Nanobody variants against a Methanosarcina antibiotic biosynthesis monooxygenase

A surface that mixes oily and charged side chains poses a chemical problem: a binder has to cover the oily ones without cutting the charges off from water or a partner. This site on an antibiotic biosynthesis monooxygenase from Methanosarcina presented such a mixture across helices, a loop and a strand. Nanobody variants were ranked against it, with all structures and changes in binding computed by a model rather than measured.

Target sequence: MAIRVVAKNQVKPEKVQEFMNLCKSLIEETLKEEGCIDYGVYQELENPEILTMLEEWKDEGSLDQHIRSDHFKEIFPLLSECLDKETEINIYRKKL

Starting nanobody sequence: EVQLVESGGGVVQPGRSLRLSCAASGFKLSFANMHWVRQAPGKGLEWIGYISLTGITKYNPSLKSLVTISRDDSTNTLYLQMNSLRAEDTAIYYCAKLNGGDADLGKNSAGDYWGKGTLVTVSS

In silico complex, binder last:
Amino acid sequence: MAIRVVAKNQVKPEKVQEFMNLCKSLIEETLKEEGCIDYGVYQELENPEILTMLEEWKDEGSLDQHIRSDHFKEIFPLLSECLDKETEINIYRKKL
Amino acid sequence: EVQLVESGGGVVQPGRSLRLSCAASGFKLSFANMHWVRQAPGKGLEWIGYISLTGITKYNPSLKSLVTISRDDSTNTLYLQMNSLRAEDTAIYYCAKLNGGDADLGKNSAGDYWGKGTLVTVSS
Repeated sequence: MAIRVVAKNQVKPEKVQEFMNLCKSLIEETLKEEGCIDYGVYQELENPEILTMLEEWKDEGSLDQHIRSDHFKEIFPLLSECLDKETEINIYRKKL
Repeated sequence: EVQLVESGGGVVQPGRSLRLSCAASGFKLSFANMHWVRQAPGKGLEWIGYISLTGITKYNPSLKSLVTISRDDSTNTLYLQMNSLRAEDTAIYYCAKLNGGDADLGKNSAGDYWGKGTLVTVSS
């Protein structure tokens, strides 16, 4: 059923704007995917260098298609270069 | 439930190569960053490397030329290829799902899963 993704990124302070610009492109293409219910980047209120992707997908298959998409494969490595450490990814099945 | 089962360990002669496997169940390997970690007798945990969701690998610089991590999504299996094995490569080898990356090494954090390990003994 519906899948929620929380992808927390600890971004190098000098790279925050670059990270946000890359996210803008990623979000634009991702929202066109049939299985994408919601997809956005959120800044942690007390830690502005922490930028988290909050996503919702119709099912696991939709998320799998996203991970294999050209826009994800092109942009995710570039986002990763902006980080102090690897993205922390948690994936949830909606239970209620 | 999430399970990680390593295999392929054993006694191997110096200079030989060995491929370890990690069979995953309860989640898709392509949805996680996956790590290999080893522990030599009497020593702490040593991070070997990882493979990202998109197949990008990163390695401990001291091991970079000796190891290769790969993943087969169709069998949900993670691999560690080790070449030119030396006596100091004798260790228990673990595959792990570490949500904090190598910063989770030695911690029992929520969302972290470890296999039981497979012993590799490099001995003439």

Residues were numbered sequentially along each chain, without an antibody numbering scheme. Each trial was built on and compared with the best design so far, called the template.

Trial 1 made N33F in CDR1, and the predicted effect was positive. The binder's Asn33 had rested against Glu86 in the target's loop, whereas phenylalanine also reached the neighbouring Thr87 and the helical Phe76. A broad aromatic ring probably suited the space between loop and helix. N33F entered the template.

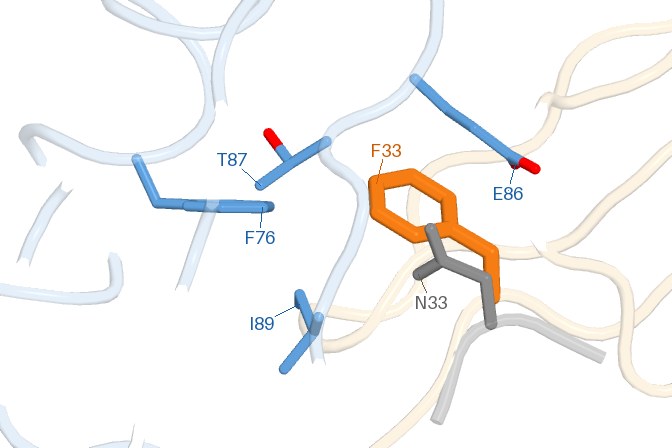
N33F, with the old side chain in gray, the new one in orange, and target Phe76, Glu86, Thr87 and Ile89 in blue. Only one of the repeated predictions is pictured each time, with dashes for its possible hydrogen bonds; the text counts only contacts that most of the models share.

In trial 2, S52D in CDR2 had a positive predicted effect. Binder Ser52 had lacked a consistent partner, but aspartate lay against target Phe76, and binder Leu53 gained contact with target Ile67. Aspartate is an unusual partner for a phenyl ring, so the benefit may have come partly from how CDR2 settled. S52D was carried forward with N33F.

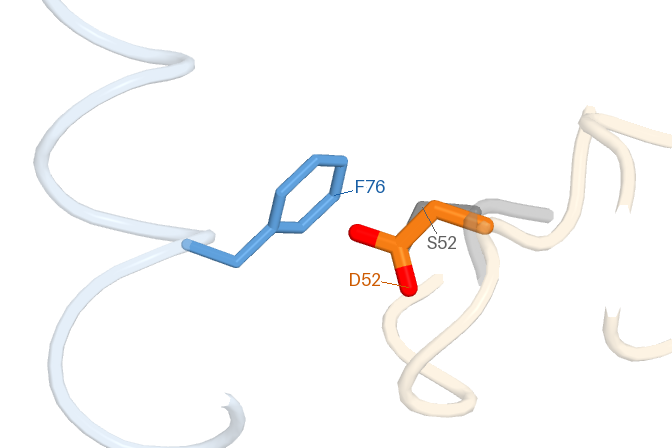
S52D beside target Phe76.

Trial 3 tested F33R, with a strongly negative predicted effect. Arginine formed a salt bridge with target Glu86 but gave up the ring's contacts with target Phe76 and Thr87, while binder Leu53 came away from target Phe72. The charge pair apparently could not repay the lost packing.

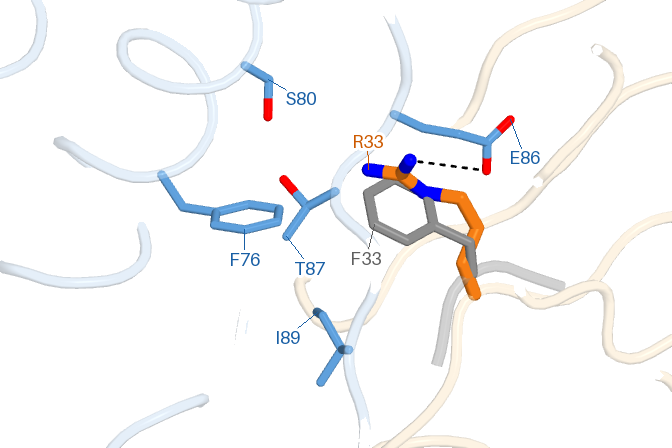
F33R with target Phe76, Ser80, Glu86, Thr87 and Ile89.

Trial 4 combined S30E in CDR1 with D52Y in CDR2, and the predicted effect was strongly negative. In the template, Ser30 had grazed target Asp64 and Ile67, and Asp52 had met target Phe76. The variant could not be placed reliably on the target. Repulsion near target Asp64 and crowding by the tyrosine were both plausible, but neither mutation was tested alone.

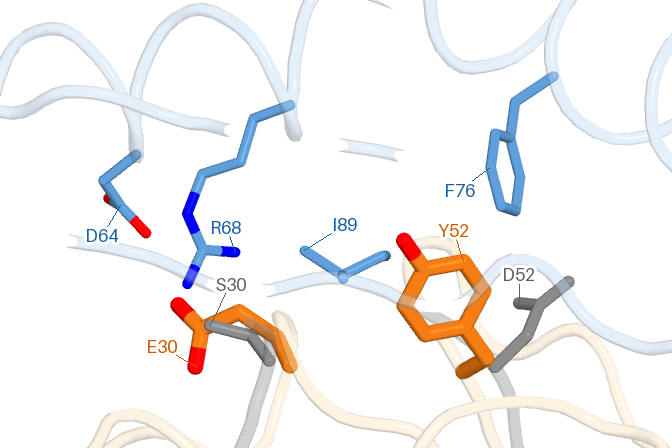
D52Y and S30E laid onto the earlier design's pose, with target Asp64, Arg68, Phe76 and Ile89.

For I56V in trial 5, the predicted effect was neutral. Isoleucine and valine at this CDR2 position both leaned on target Pro77, suggesting that isoleucine's extra carbon added little. The template kept Ile56.

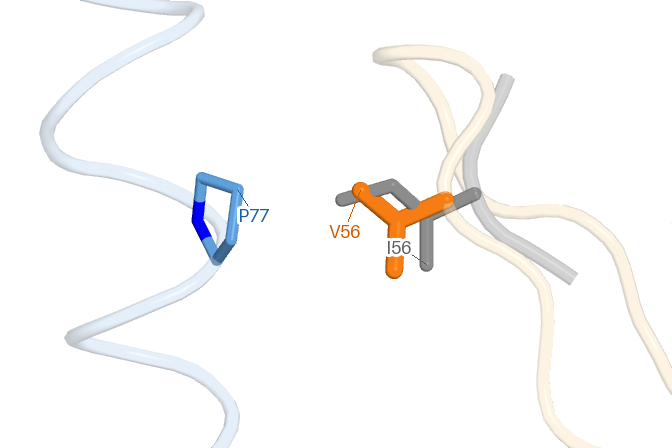
I56V next to target Pro77.

Trial 6 introduced L53D in CDR2, and its predicted effect was strongly negative. Binder Leu53 had sat among target Ile67, Phe72 and Ile89, a hydrophobic cluster joining helix and strand. With aspartate, no dependable arrangement of the complex emerged. Burying a carboxylate there would likely cost it its water and offer no polar partner in return.

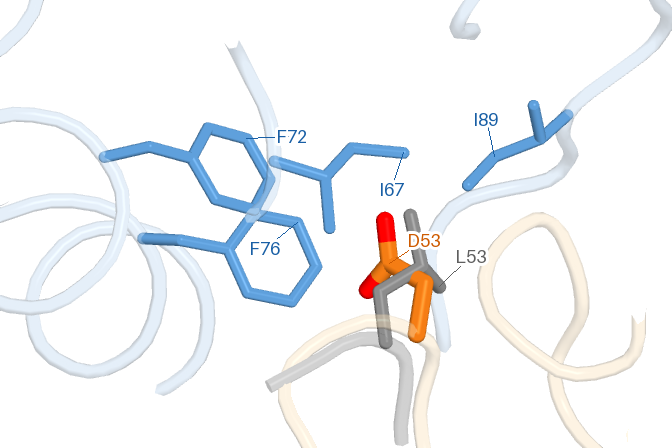
L53D laid onto the earlier design's pose, among target Ile67, Phe72, Phe76 and Ile89.

Trial 7 paired F33N with G101P in CDR3, for a strongly negative predicted effect. Asparagine made a hydrogen bond to the backbone of target Thr87 in place of the ring's packing against target Phe76, Glu86 and Thr87. Proline met target Lys85, where glycine had only brushed target Glu86. Trial 1 suggested that losing the ring was part of the cost, but the proline's share remained unknown.

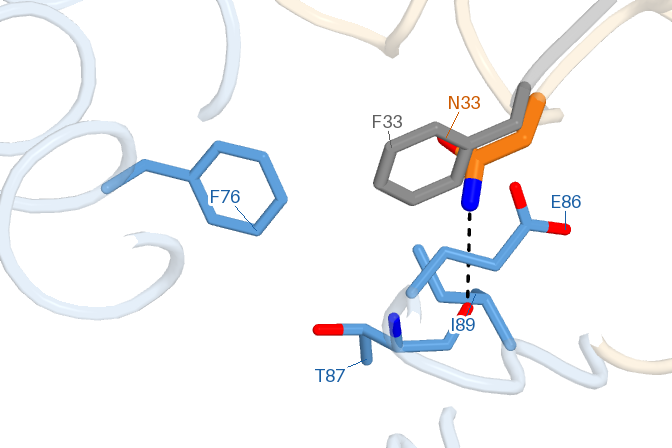
F33N with target Phe76, Glu86, Thr87 and Ile89.

S30E and F33L came together in trial 8, where the predicted effect was strongly negative. Binder Ser30 had lain at the edge of target Asp64 and Ile67, and binder Phe33 had covered target Phe76, Glu86 and Thr87. The variant's placement was too uncertain to say what replaced these contacts, and this trial alone could not divide the loss between the mutations.

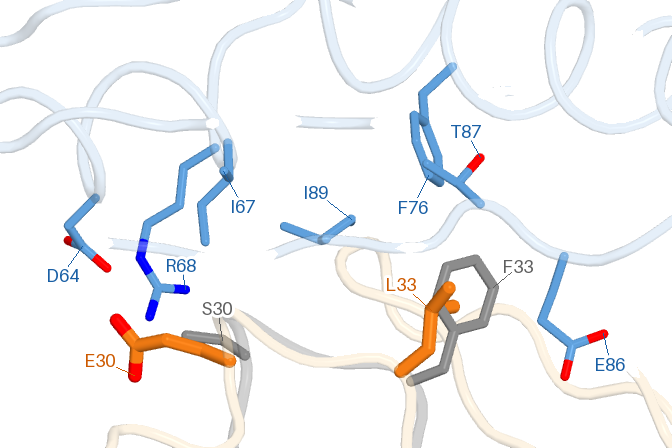
F33L and S30E with target Asp64, Ile67, Arg68, Phe76, Glu86, Thr87 and Ile89.

Trial 9 made G101L, and the predicted effect was negative. Glycine had been in marginal contact with target Glu86, and the much larger leucine only skimmed target Lys85 and Glu86. The contacts did not explain the loss, though CDR3 may have depended on glycine's small size or backbone freedom.

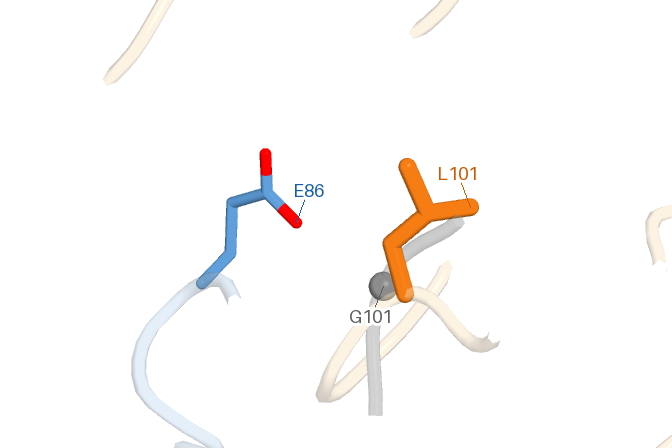
G101L near target Glu86.

With F33D in trial 10, the predicted effect was strongly negative. Of the ring's partners on the target, aspartate kept only Glu86, bringing like charges close together. Binder Thr54 also lost contact with target Phe76. Repulsion probably compounded the loss of nonpolar surface.

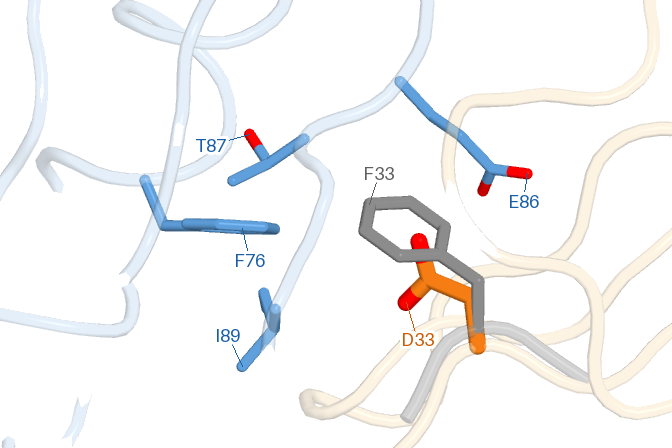
F33D with target Phe76, Glu86, Thr87 and Ile89.

Trial 11 tested F31W in CDR1, whose predicted effect was neutral. Binder Phe31 had lain against target Leu63, Asp64, Ile67 and Ile91. Tryptophan kept these partners, reached target Glu60 and hydrogen-bonded to target Asp64, which also gained a salt bridge with binder Lys28. The added contacts brought no clear advantage, perhaps because the polar groups had to shed water to make them. Phe31 stayed in the template.

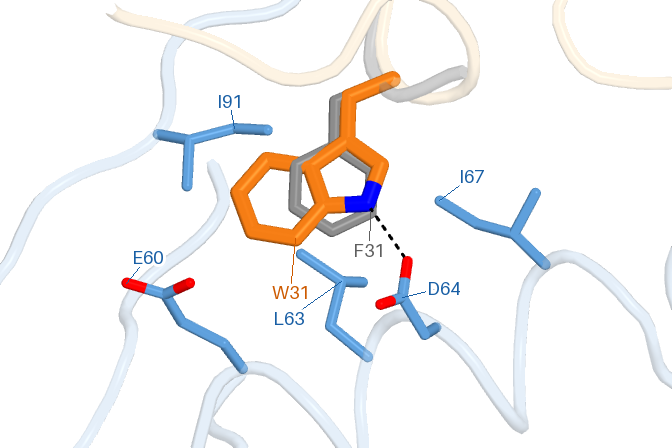
F31W among target Glu60, Leu63, Asp64, Ile67 and Ile91.

In trial 12, F31L and the CDR2 mutation Y50G together had a neutral predicted effect. Leucine held on to target Leu63, Ile67 and Ile91 but not Asp64. Glycine removed the contact of binder Tyr50 with target Glu86, and binder Leu53 slipped off target Ile67. Neither ring appeared essential, although opposing effects could have cancelled. Neither mutation was kept.

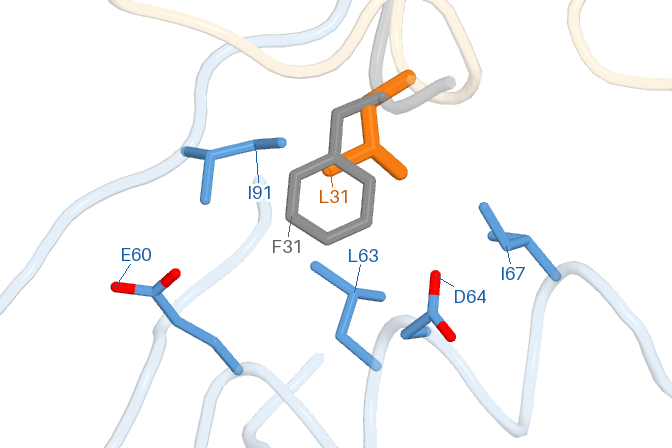
F31L among target Glu60, Leu63, Asp64, Ile67 and Ile91.

Trial 13, L53V, gave a negative predicted effect. On the target, valine retained Phe72 and picked up Phe76 but no longer reached Ile67 or Ile89. Binder Asp52 also left target Phe76, and binder Asp102 came near the like-charged target Glu86. Hydrophobic character alone seemed insufficient here without leucine's reach.

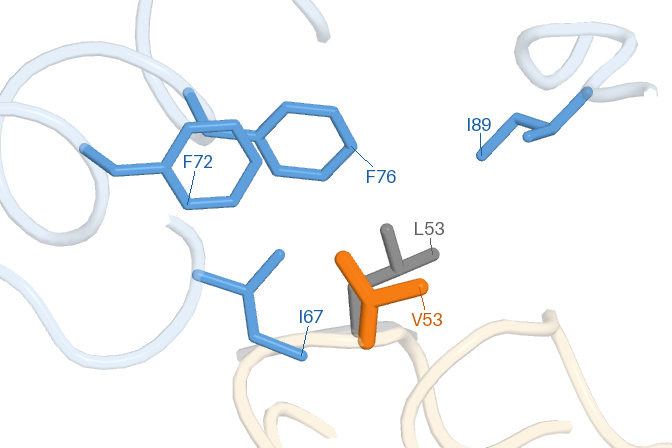
L53V with target Ile67, Phe72, Phe76 and Ile89.

Trial 14 joined H35R in CDR1 to L53I, and the predicted effect was strongly negative. Arginine replaced the hydrogen bond from binder His35 to target Glu86 with a salt bridge, while binder Asp102 moved close to that same acid. Isoleucine, like valine, met target Phe72 and Phe76 but missed Ile67 and Ile89. Branching next to the backbone may have fitted this cluster poorly, though the arginine could also have contributed.

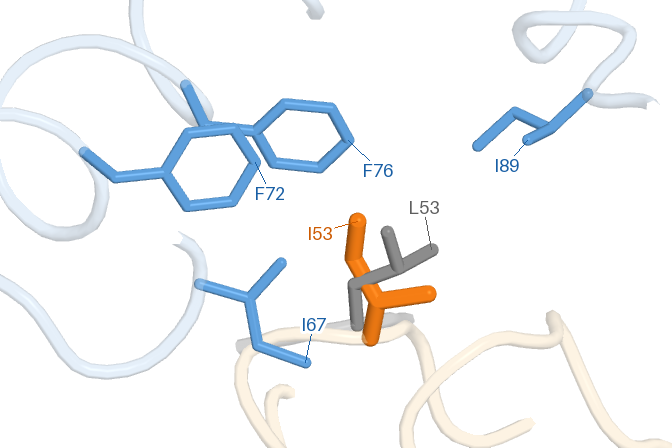
L53I with target Ile67, Phe72, Phe76 and Ile89.

The predicted effect of S30D, in trial 15, was negative. Serine had made only light contact with target Asp64 and Ile67. Aspartate pressed against that isoleucine and formed a salt bridge with target Arg68, but it also sat close to target Asp64. Repulsion may have outweighed the gains, a reading consistent with both variants that carried S30E.

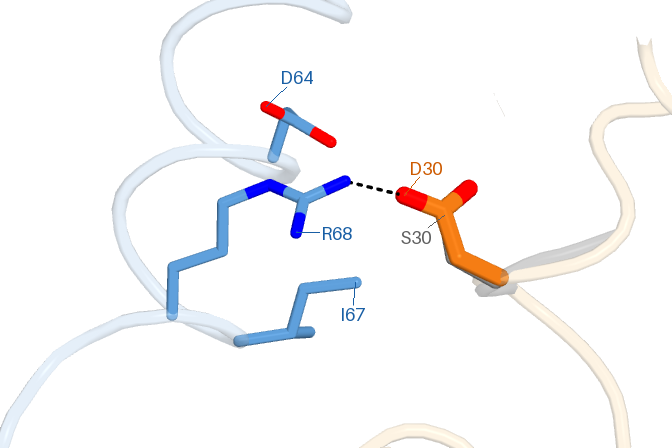
S30D beside target Asp64, Ile67 and Arg68.

Trial 16 combined H35R with D102Y in CDR3, giving a strongly negative predicted effect. The hydrogen bond from binder His35 to target Glu86 gave way to a glancing contact, and tyrosine scarcely reached that glutamate, like the aspartate before it. Both variants containing H35R fared badly, hinting that arginine fitted poorly there, but it was never tested alone.

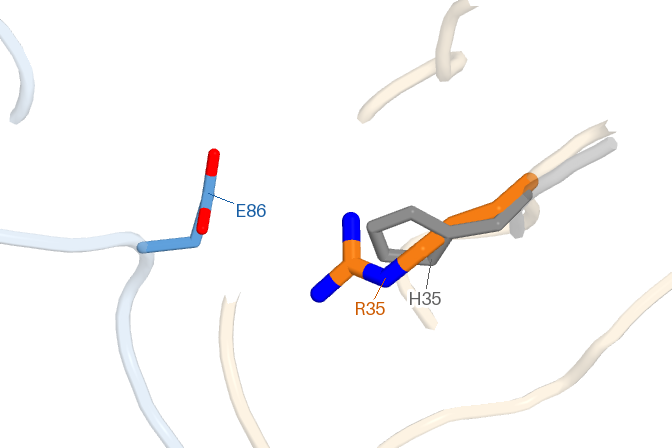
H35R near target Glu86.

Trial 17 made F33L by itself, and the predicted effect was negative. Leucine stayed against target Glu86 but lost target Phe76 and Thr87, so a smaller aliphatic group apparently could not span the space as the ring had. The loss was milder than in trial 8, implying that S30E had added to the damage there.

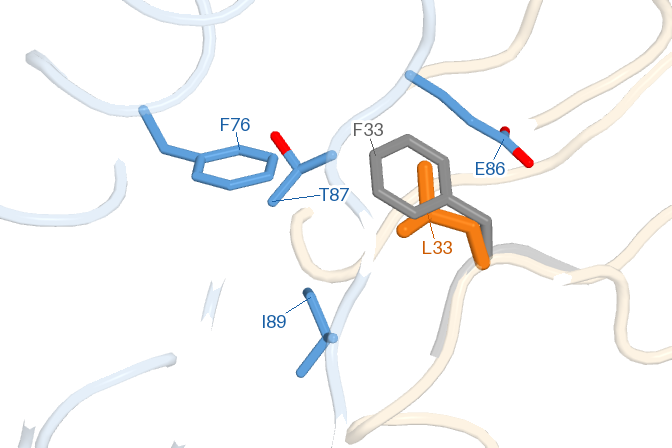
F33L with target Phe76, Glu86, Thr87 and Ile89.

Trial 18 paired T54V in CDR2 with D102R in CDR3, and the predicted effect was positive. Valine kept threonine's contacts with target Phe72 and Phe76 and added target Lys73. Where aspartate had hardly met target Glu86, arginine made a salt bridge and a backbone hydrogen bond with it, although binder His35 lost its own hydrogen bond to that residue. A methyl group replacing a hydroxyl beside aromatic rings and a charge reversal beside an acid both made chemical sense, but their contributions could not be separated. Both were kept.

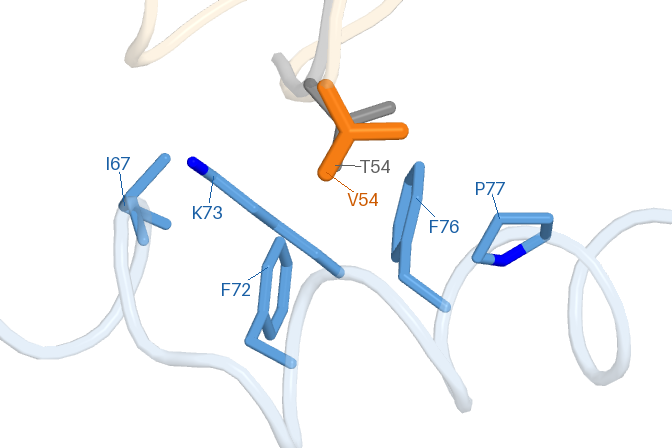
T54V with target Ile67, Phe72, Lys73, Phe76 and Pro77.

The best design overall carried N33F, S52D, T54V and D102R. Relative to the start, their combined predicted effect was strongly positive, and the interface was modelled with confidence.

Final nanobody sequence: EVQLVESGGGVVQPGRSLRLSCAASGFKLSFAFMHWVRQAPGKGLEWIGYIDLVGITKYNPSLKSLVTISRDDSTNTLYLQMNSLRAEDTAIYYCAKLNGGRADLGKNSAGDYWGKGTLVTVSS

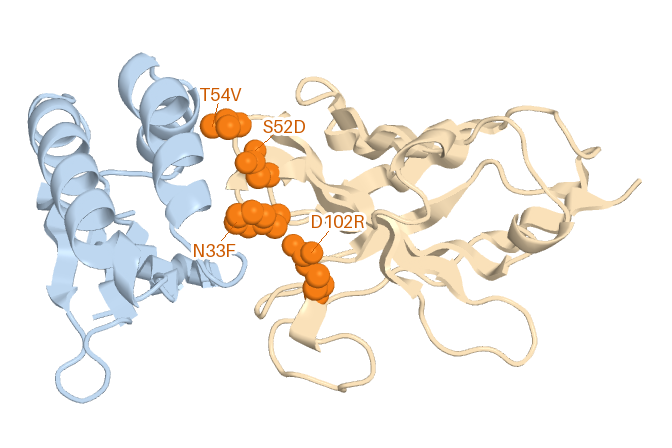
The whole final complex, with the target in pale blue, the binder in pale orange and the side chains that differ from the start as orange spheres.

The predictions favored a binder that covered the target's hydrophobic patch with well-fitting side chains. Binder positions 33 and 53 were central: phenylalanine at 33 bridged target Phe76 and the loop, and leucine at 53 reached target Ile67, Phe72, Phe76 and Ile89. Aspartate was preferred to serine at binder position 52. Other hydrophobic contacts were more forgiving, with binder position 31 accepting phenylalanine, tryptophan or, alongside Y50G, leucine, and position 56 accepting isoleucine or valine.

Around that patch, the favored design paired binder Lys28 with target Asp64, the binder's framework Asp73 with target Arg68, and binder Asn99 with target Asn90. Binder Arg102 complemented target Glu86, a choice supported only together with binder Val54. On the binder, the predictions argued against acids at 30, 33 or 53, nonaromatic replacements at 33, side chains branched near the backbone at 53, bulk at 101 and, less certainly, arginine at 35. They also disfavored salt bridges gained by giving up hydrophobic packing or by bringing like charges together.